# Shaping a minibinder against a DUF3850 protein

The starting design is a 74-residue minibinder that lays its first and third helices against a DUF3850 domain-containing protein from Mycobacteriales.

Target sequence: MTQHDVKITDHYYSILWNGSKTCELRRDDRDYQIGDTIRFATPGARYYSMEFRVTHVLKNFTGLEPGYVVLSLEHPDAQYERDSRERLAKEVDRLGRSNAGLRDQITKLRKQIGGDR

Starting design: GPSGKISYEEFSRAALRLAGLAVERFKKGDKDGTREALSLMKQISKRADLNNEDAKRMLERTQKFVDIREKKLQ

Predicted starting complex, target first:
Amino acid sequence: MTQHDVKITDHYYSILWNGSKTCELRRDDRDYQIGDTIRFATPGARYYSMEFRVTHVLKNFTGLEPGYVVLSLEHPDAQYERDSRERLAKEVDRLGRSNAGLRDQITKLRKQIGGDR
Amino acid sequence: GPSGKISYEEFSRAALRLAGLAVERFKKGDKDGTREALSLMKQISKRADLNNEDAKRMLERTQKFVDIREKKLQ
């Protein structure tokens, strides 16, 4: 797993950041691999950006100029967002089981109190 | 801009620089410096001119970025 530092324009970085753009066309000069990370530098920035993870490398595809690749990129916060959704789903499921248990207890008590059914 | 708002370009540049600073400081264990960067991002977000779709998306992403990191710092 390799980290690549590459240049980008302010405009293209802003749309990668905001989620409108999810891929990058690059010269195949760095042996990009799935699982690698990319930090983008812009002309106006003093600091490296967040790390975008390479999820797919398209190369040697008909219609793609030889010597170029298309990198599919995952936003650095995507894993946190997936983990948060999974944690919430588990909590919803836990609450559902708890509610079912309480309903069963209420049904049992109503039968005992009512005594006629 | 016209009502004391900052342009999309100014907002975008500032938000992205502060995000990079926050990430760097967090990696170094500088929690107070991270909180400072996140606070500044919230301040500039209040001044963003939301006159186009890219500005709205940038604001939404910036707010999510701040929320995630504030939770990580708890």

The binder's Leu16, Ala19, Met58, Arg61 and Phe65 gather around target Trp17. Helix 1 also touches target Tyr47, while helix 3 runs from target Asn18 and Ser20 to Asp77, Tyr80 and Glu81. All structures and outcomes here are computed, not measured. Each round makes one replacement in the binder, starting from the best design so far.

## Along helices 1 and 3

Does Asp54 to Asn improve predicted affinity? No, it is about equal, and the starting design stays. In helix 3, Asp54 only grazes target Ile15, Asn18 and Ser20. The neutral amide forms a hydrogen bond to Ser20, without evident benefit.

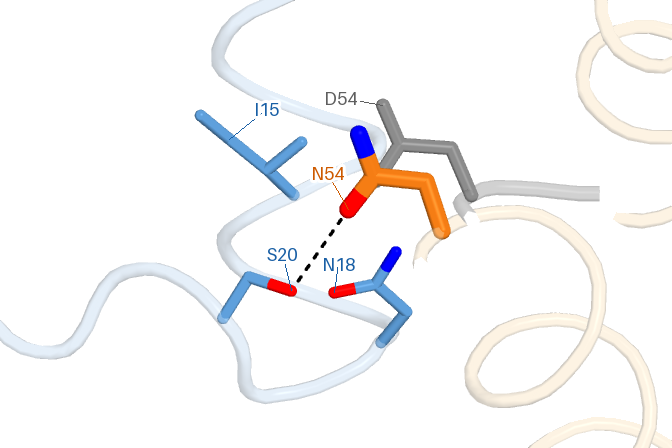
Asp54 to Asn near target Ile15, Asn18 and Ser20, with the old side chain gray, the new one orange and target residues blue. The close-ups each come from a single predicted structure, whose polar contacts are dashed; only those that persist from model to model count as bonds in the text.

Where does Arg69 to Glu land in predicted binding? Below the starting design. The helix 3 arginine forms a salt bridge with target Asp77, whereas glutamate shares that residue's charge and finds no steady partner. The binder's Arg61 picks up Asp77 and its Lys64 pairs with target Glu81, apparently without making up the loss.

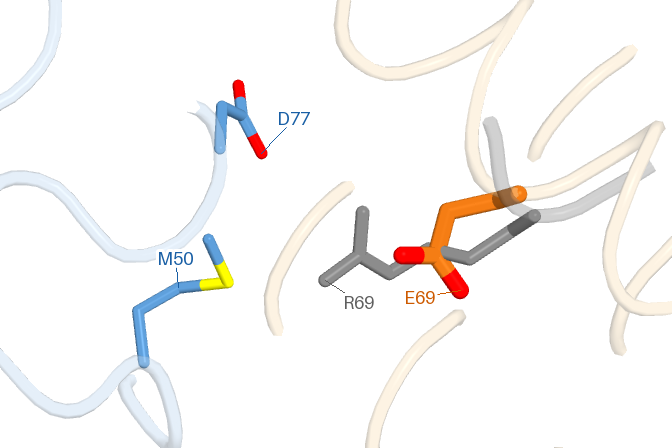
Arg69 to Glu, with target Met50 and Asp77.

With Glu24 to Asp, is the binder predicted to hold on any differently? Not really, so the replacement is set aside. Both acids rest against target Tyr47 from helix 1, suggesting that this contact tolerates a shorter side chain.

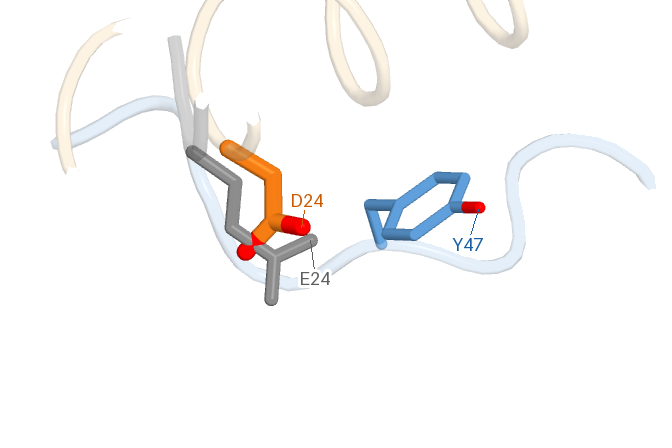
Glu24 to Asp beside target Tyr47.

In which direction does Phe65 to Tyr push predicted binding? Sharply downward. The helix 3 phenylalanine lies against target Trp17 and Met50. The added hydroxyl may suit this greasy patch poorly, but the variant cannot be placed reliably, so its contacts are unknown.

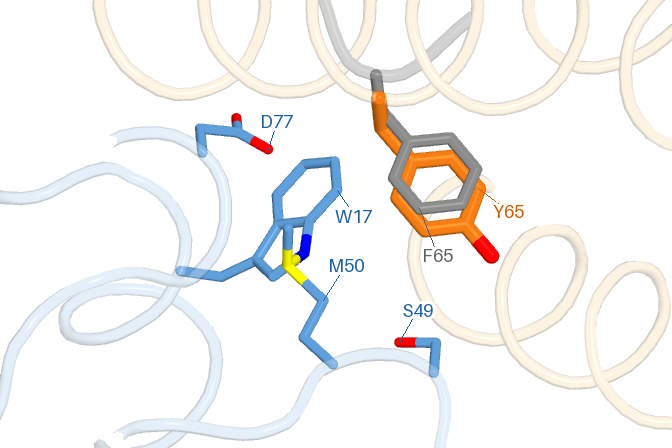
Phe65 to Tyr, with target Trp17, Ser49, Met50 and Asp77.

What is the predicted effect of Val23 to Gln? Positive, and this becomes the best design so far. Valine in helix 1 only brushes target Met50, while glutamine settles against both Ser49 and Met50. Its length and polar tip plausibly suit this loop.

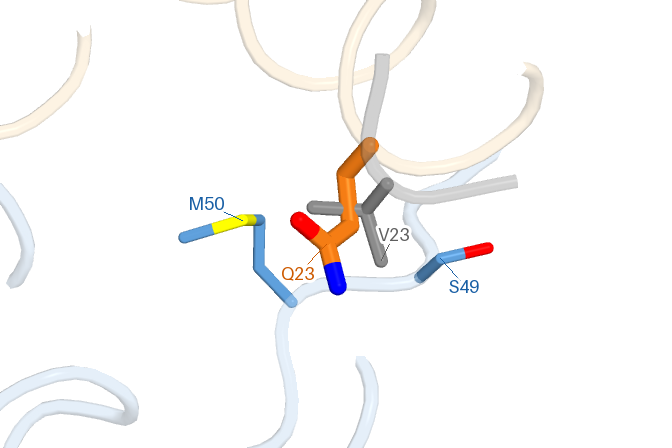
Val23 to Gln beside target Ser49 and Met50.

Does Arg69 to Asn give better predicted affinity than the best design so far? No, far poorer. The short, neutral side chain loses the bridge to target Asp77, and the binder's Lys27 and Arg61 lose theirs to target Glu51 and Glu81. Arg61 again turns to Asp77. Since a neutral residue also suffers here, the positive charge itself probably matters.

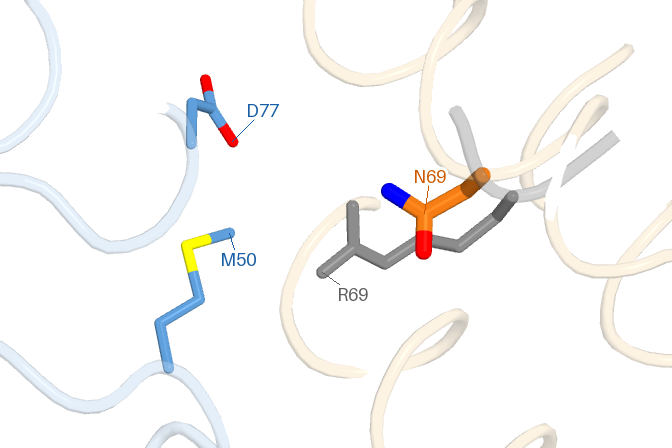
Arg69 to Asn, with target Met50 and Asp77.

## The amino terminus and the central contacts

Where does Gly1 to Asp land in the predictions? On par with the best design so far, which stays. Neither residue makes lasting contact with the target from this terminal loop.

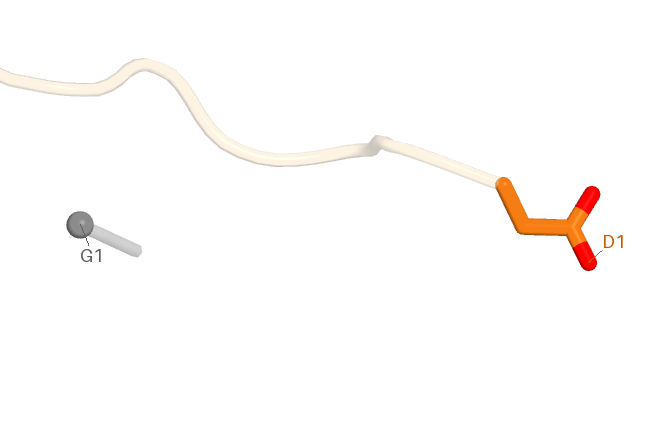
Gly1 to Asp, with the old binder laid onto the new pose and no target residue close enough to draw.

Does Phe65 to Ile change the predicted hold? Yes, it weakens greatly. No trustworthy pose emerges, so the explanation is tentative. Isoleucine is hydrophobic but smaller and branched, and may be unable to cover target Trp17 and Met50 as the flat ring does.

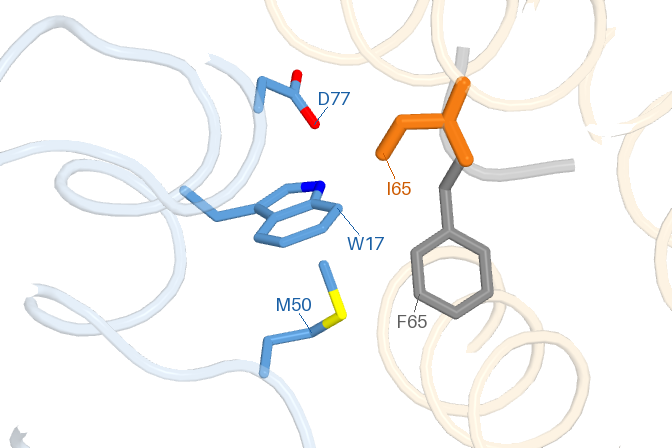
Phe65 to Ile, with target Trp17, Met50 and Asp77.

Which way does Lys64 to Arg move predicted binding? Upward, and the replacement is kept. Lysine in helix 3 hardly reaches target Glu81, but arginine forms a salt bridge with it, probably helped by its broad charged tip. The binder's Arg13 also pairs with target Asp10, while its Arg57 loses a hydrogen bond to target Ser20.

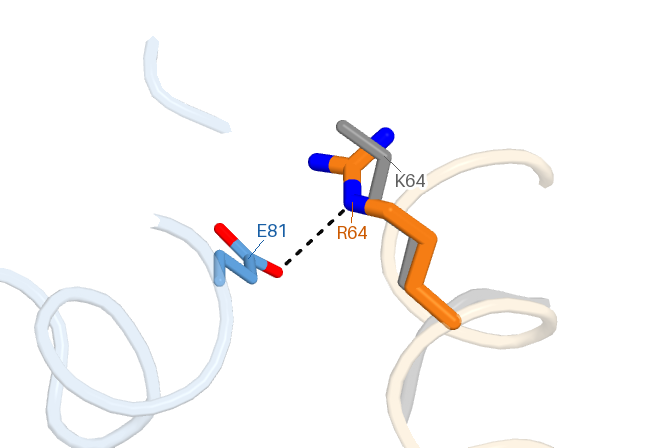
Lys64 to Arg beside target Glu81.

## Facing the tryptophan and the nearby loop

What is the predicted effect of Ala19 to Val? Negative. In the best design so far, this helix 1 alanine skims target Trp17 and Met50. Valine presses against Trp17, but the binder's Gln23, Lys27 and Thr62 lose contact with target Ser49, Glu51 and Trp17, respectively. Despite new hydrogen bonds to target Asn18, the extra bulk may disturb the fit.

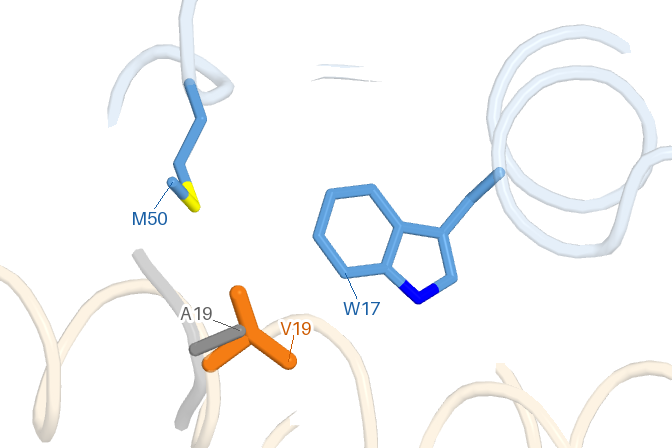
Ala19 to Val, with target Trp17 and Met50.

Does Gly20 to Asn raise predicted affinity? No, it is about equal, and glycine stays. Where glycine in helix 1 grazes the target loop, asparagine meets Tyr48 and hydrogen-bonds to the Ser49 backbone. Losses elsewhere, including the bond from binder Arg17 to the backbone of target Pro43, may cancel the gain.

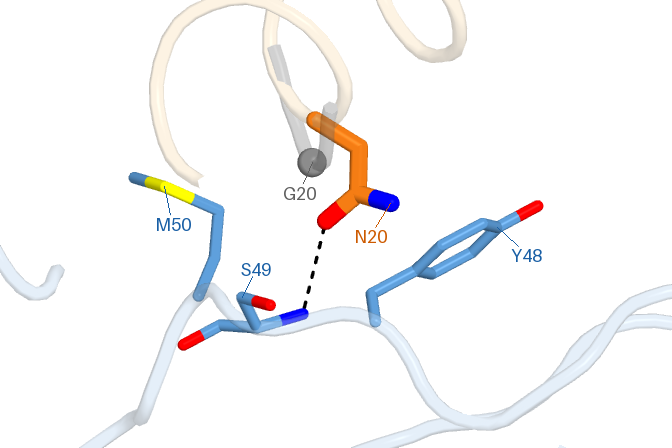
Gly20 to Asn, with target Tyr48, Ser49 and Met50.

Where does Gln23 to Leu land in predicted binding? Far below the best design so far. Leucine keeps target Met50 but gives up Ser49, and the binder's links to target Pro43 and Glu51 disappear. A purely greasy side chain seems ill suited to this partly polar loop.

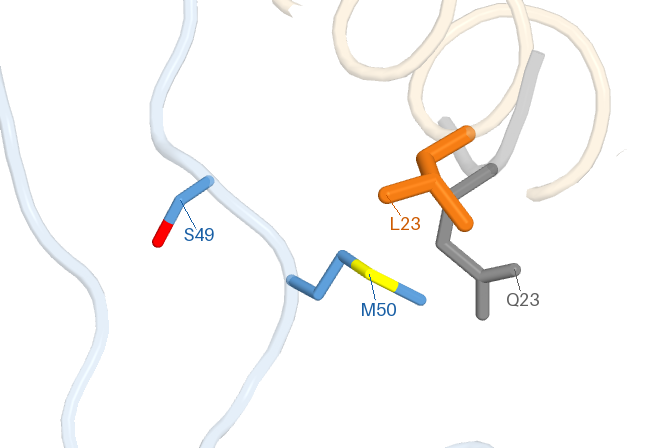
Gln23 to Leu beside target Ser49 and Met50.

With Arg61 to Val, does the predicted hold change? Yes, it is much weaker. From helix 3, arginine lies against target Trp17, Asn18 and His75, hydrogen-bonds to the Trp17 backbone and pairs with Glu81. Valine keeps only the packing against Trp17 and Asn18, presumably because it lacks both reach and charge.

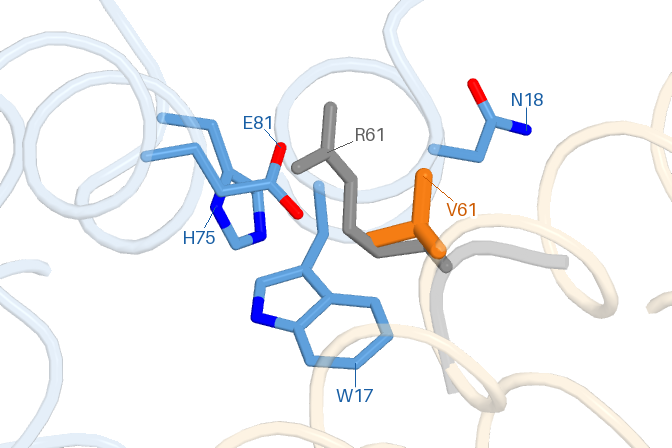
Arg61 to Val, with target Trp17, Asn18, His75 and Glu81.

In which direction does Gln23 to Val push predicted binding? Downward, so glutamine stays. This time the restored valine touches both target Ser49 and Met50, as glutamine does, though binder Arg17 loses its bond to target Pro43. The local contacts do not explain the drop, but it agrees with the earlier comparison.

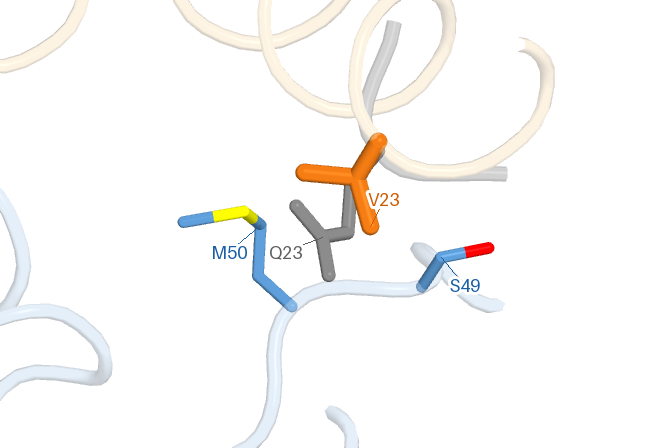
Gln23 to Val beside target Ser49 and Met50.

## Across helix 3

What is the predicted effect of Ile68 to Arg? Strongly negative. Isoleucine nestles against target Asp77 and Tyr80, while arginine retains only Tyr80 and pairs with neither nearby acid. Helix 1 also loses contacts with target Pro43, Ser49 and Glu51. Compact packing appears more useful here than another charge.

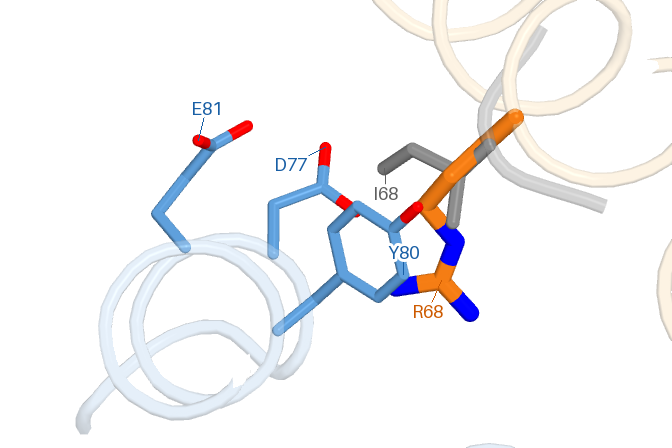
Ile68 to Arg, with target Asp77, Tyr80 and Glu81.

Does Phe65 to Tyr improve predicted affinity now that the binder carries Gln23 and Arg64? No, it is again far poorer. In this round tyrosine does sit against target Trp17 and Met50, but helix 1 loses its links to target Pro43, Ser49 and Glu51. Accommodating the hydroxyl may shift the binder.

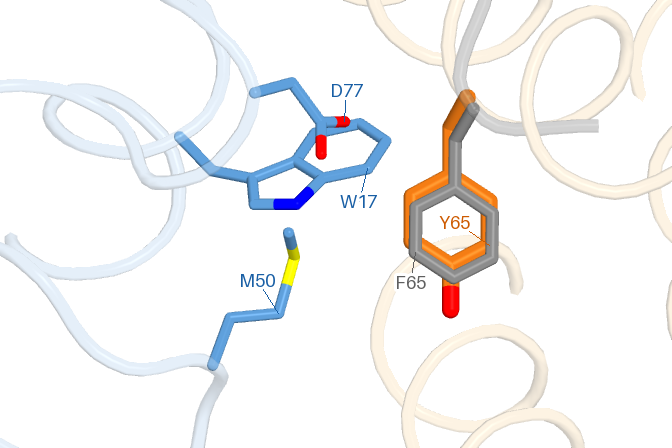
Phe65 to Tyr, with target Trp17, Met50 and Asp77.

Where does Asp54 to Gln land in predicted binding? Above the best design so far, and it takes over. Aspartate by now hydrogen-bonds to target Ser20, but glutamine bonds to both Asn18 and Ser20, and binder Arg57 regains its bond to Ser20. Asparagine made no difference earlier, so extra reach probably matters more than removing the charge.

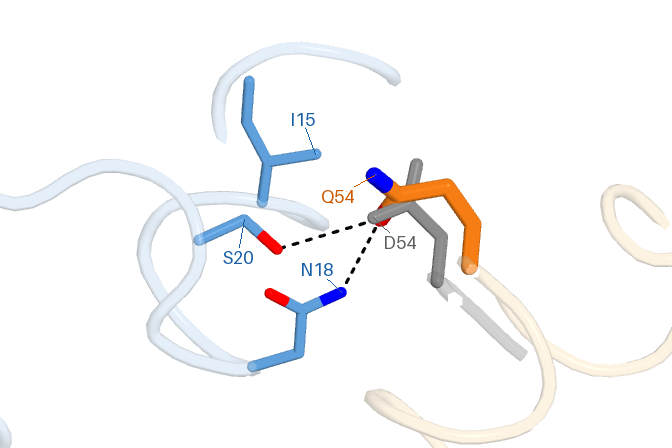
Asp54 to Gln, with target Ile15, Asn18 and Ser20.

With Arg64 to Lys, is the binder predicted to hold on differently? Yes, less well, so arginine stays. The salt bridge to target Glu81 fades to a glancing touch, and binder Gln54 loses its bond to target Ser20. Charge alone seems insufficient without arginine's shape and reach.

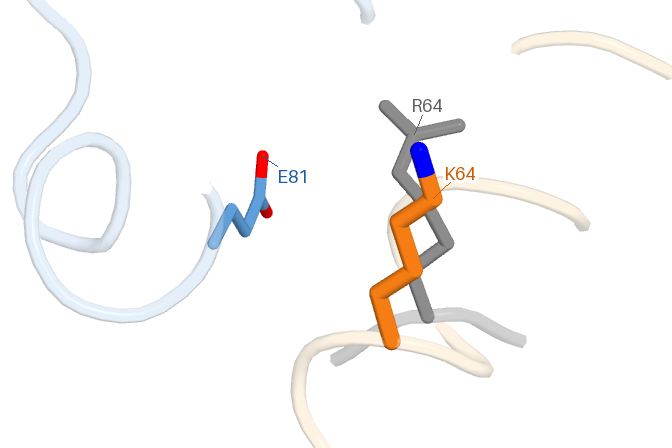
Arg64 to Lys beside target Glu81.

## What this target wants

The best design overall carries Val23 to Gln, Asp54 to Gln and Lys64 to Arg. It is predicted to bind far better than the starting design, with a confidently modelled interface.

Final design: GPSGKISYEEFSRAALRLAGLAQERFKKGDKDGTREALSLMKQISKRADLNNEQAKRMLERTQRFVDIREKKLQ

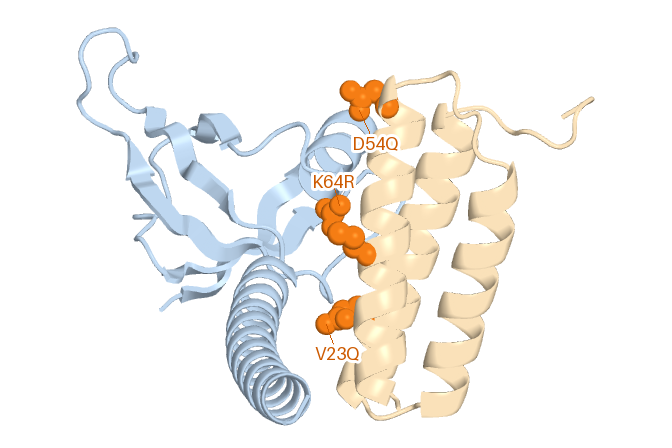
The final complex, with the target pale blue, the binder pale orange and side chains that differ from the start as orange spheres.

The predictions favor a snug hydrophobic center around target Trp17, with phenylalanine at binder position 65 and a small residue at 19. The binder's Leu16 and Met58 also pack there, though neither was varied. Around that center, they favor arginines at 61, 64 and 69 for target Glu81 and Asp77, and isoleucine at 68 against target Tyr80. Glutamine suits position 23, facing target Ser49 and Met50, and position 54, facing target Asn18 and Ser20.

Binder positions 1, 20 and 24 tolerate the replacements tried. The predictions argue against tyrosine or isoleucine at 65, valine at 19, leucine or valine at 23, arginine at 68, lysine at 64, and removing the positive charge at 61 or 69.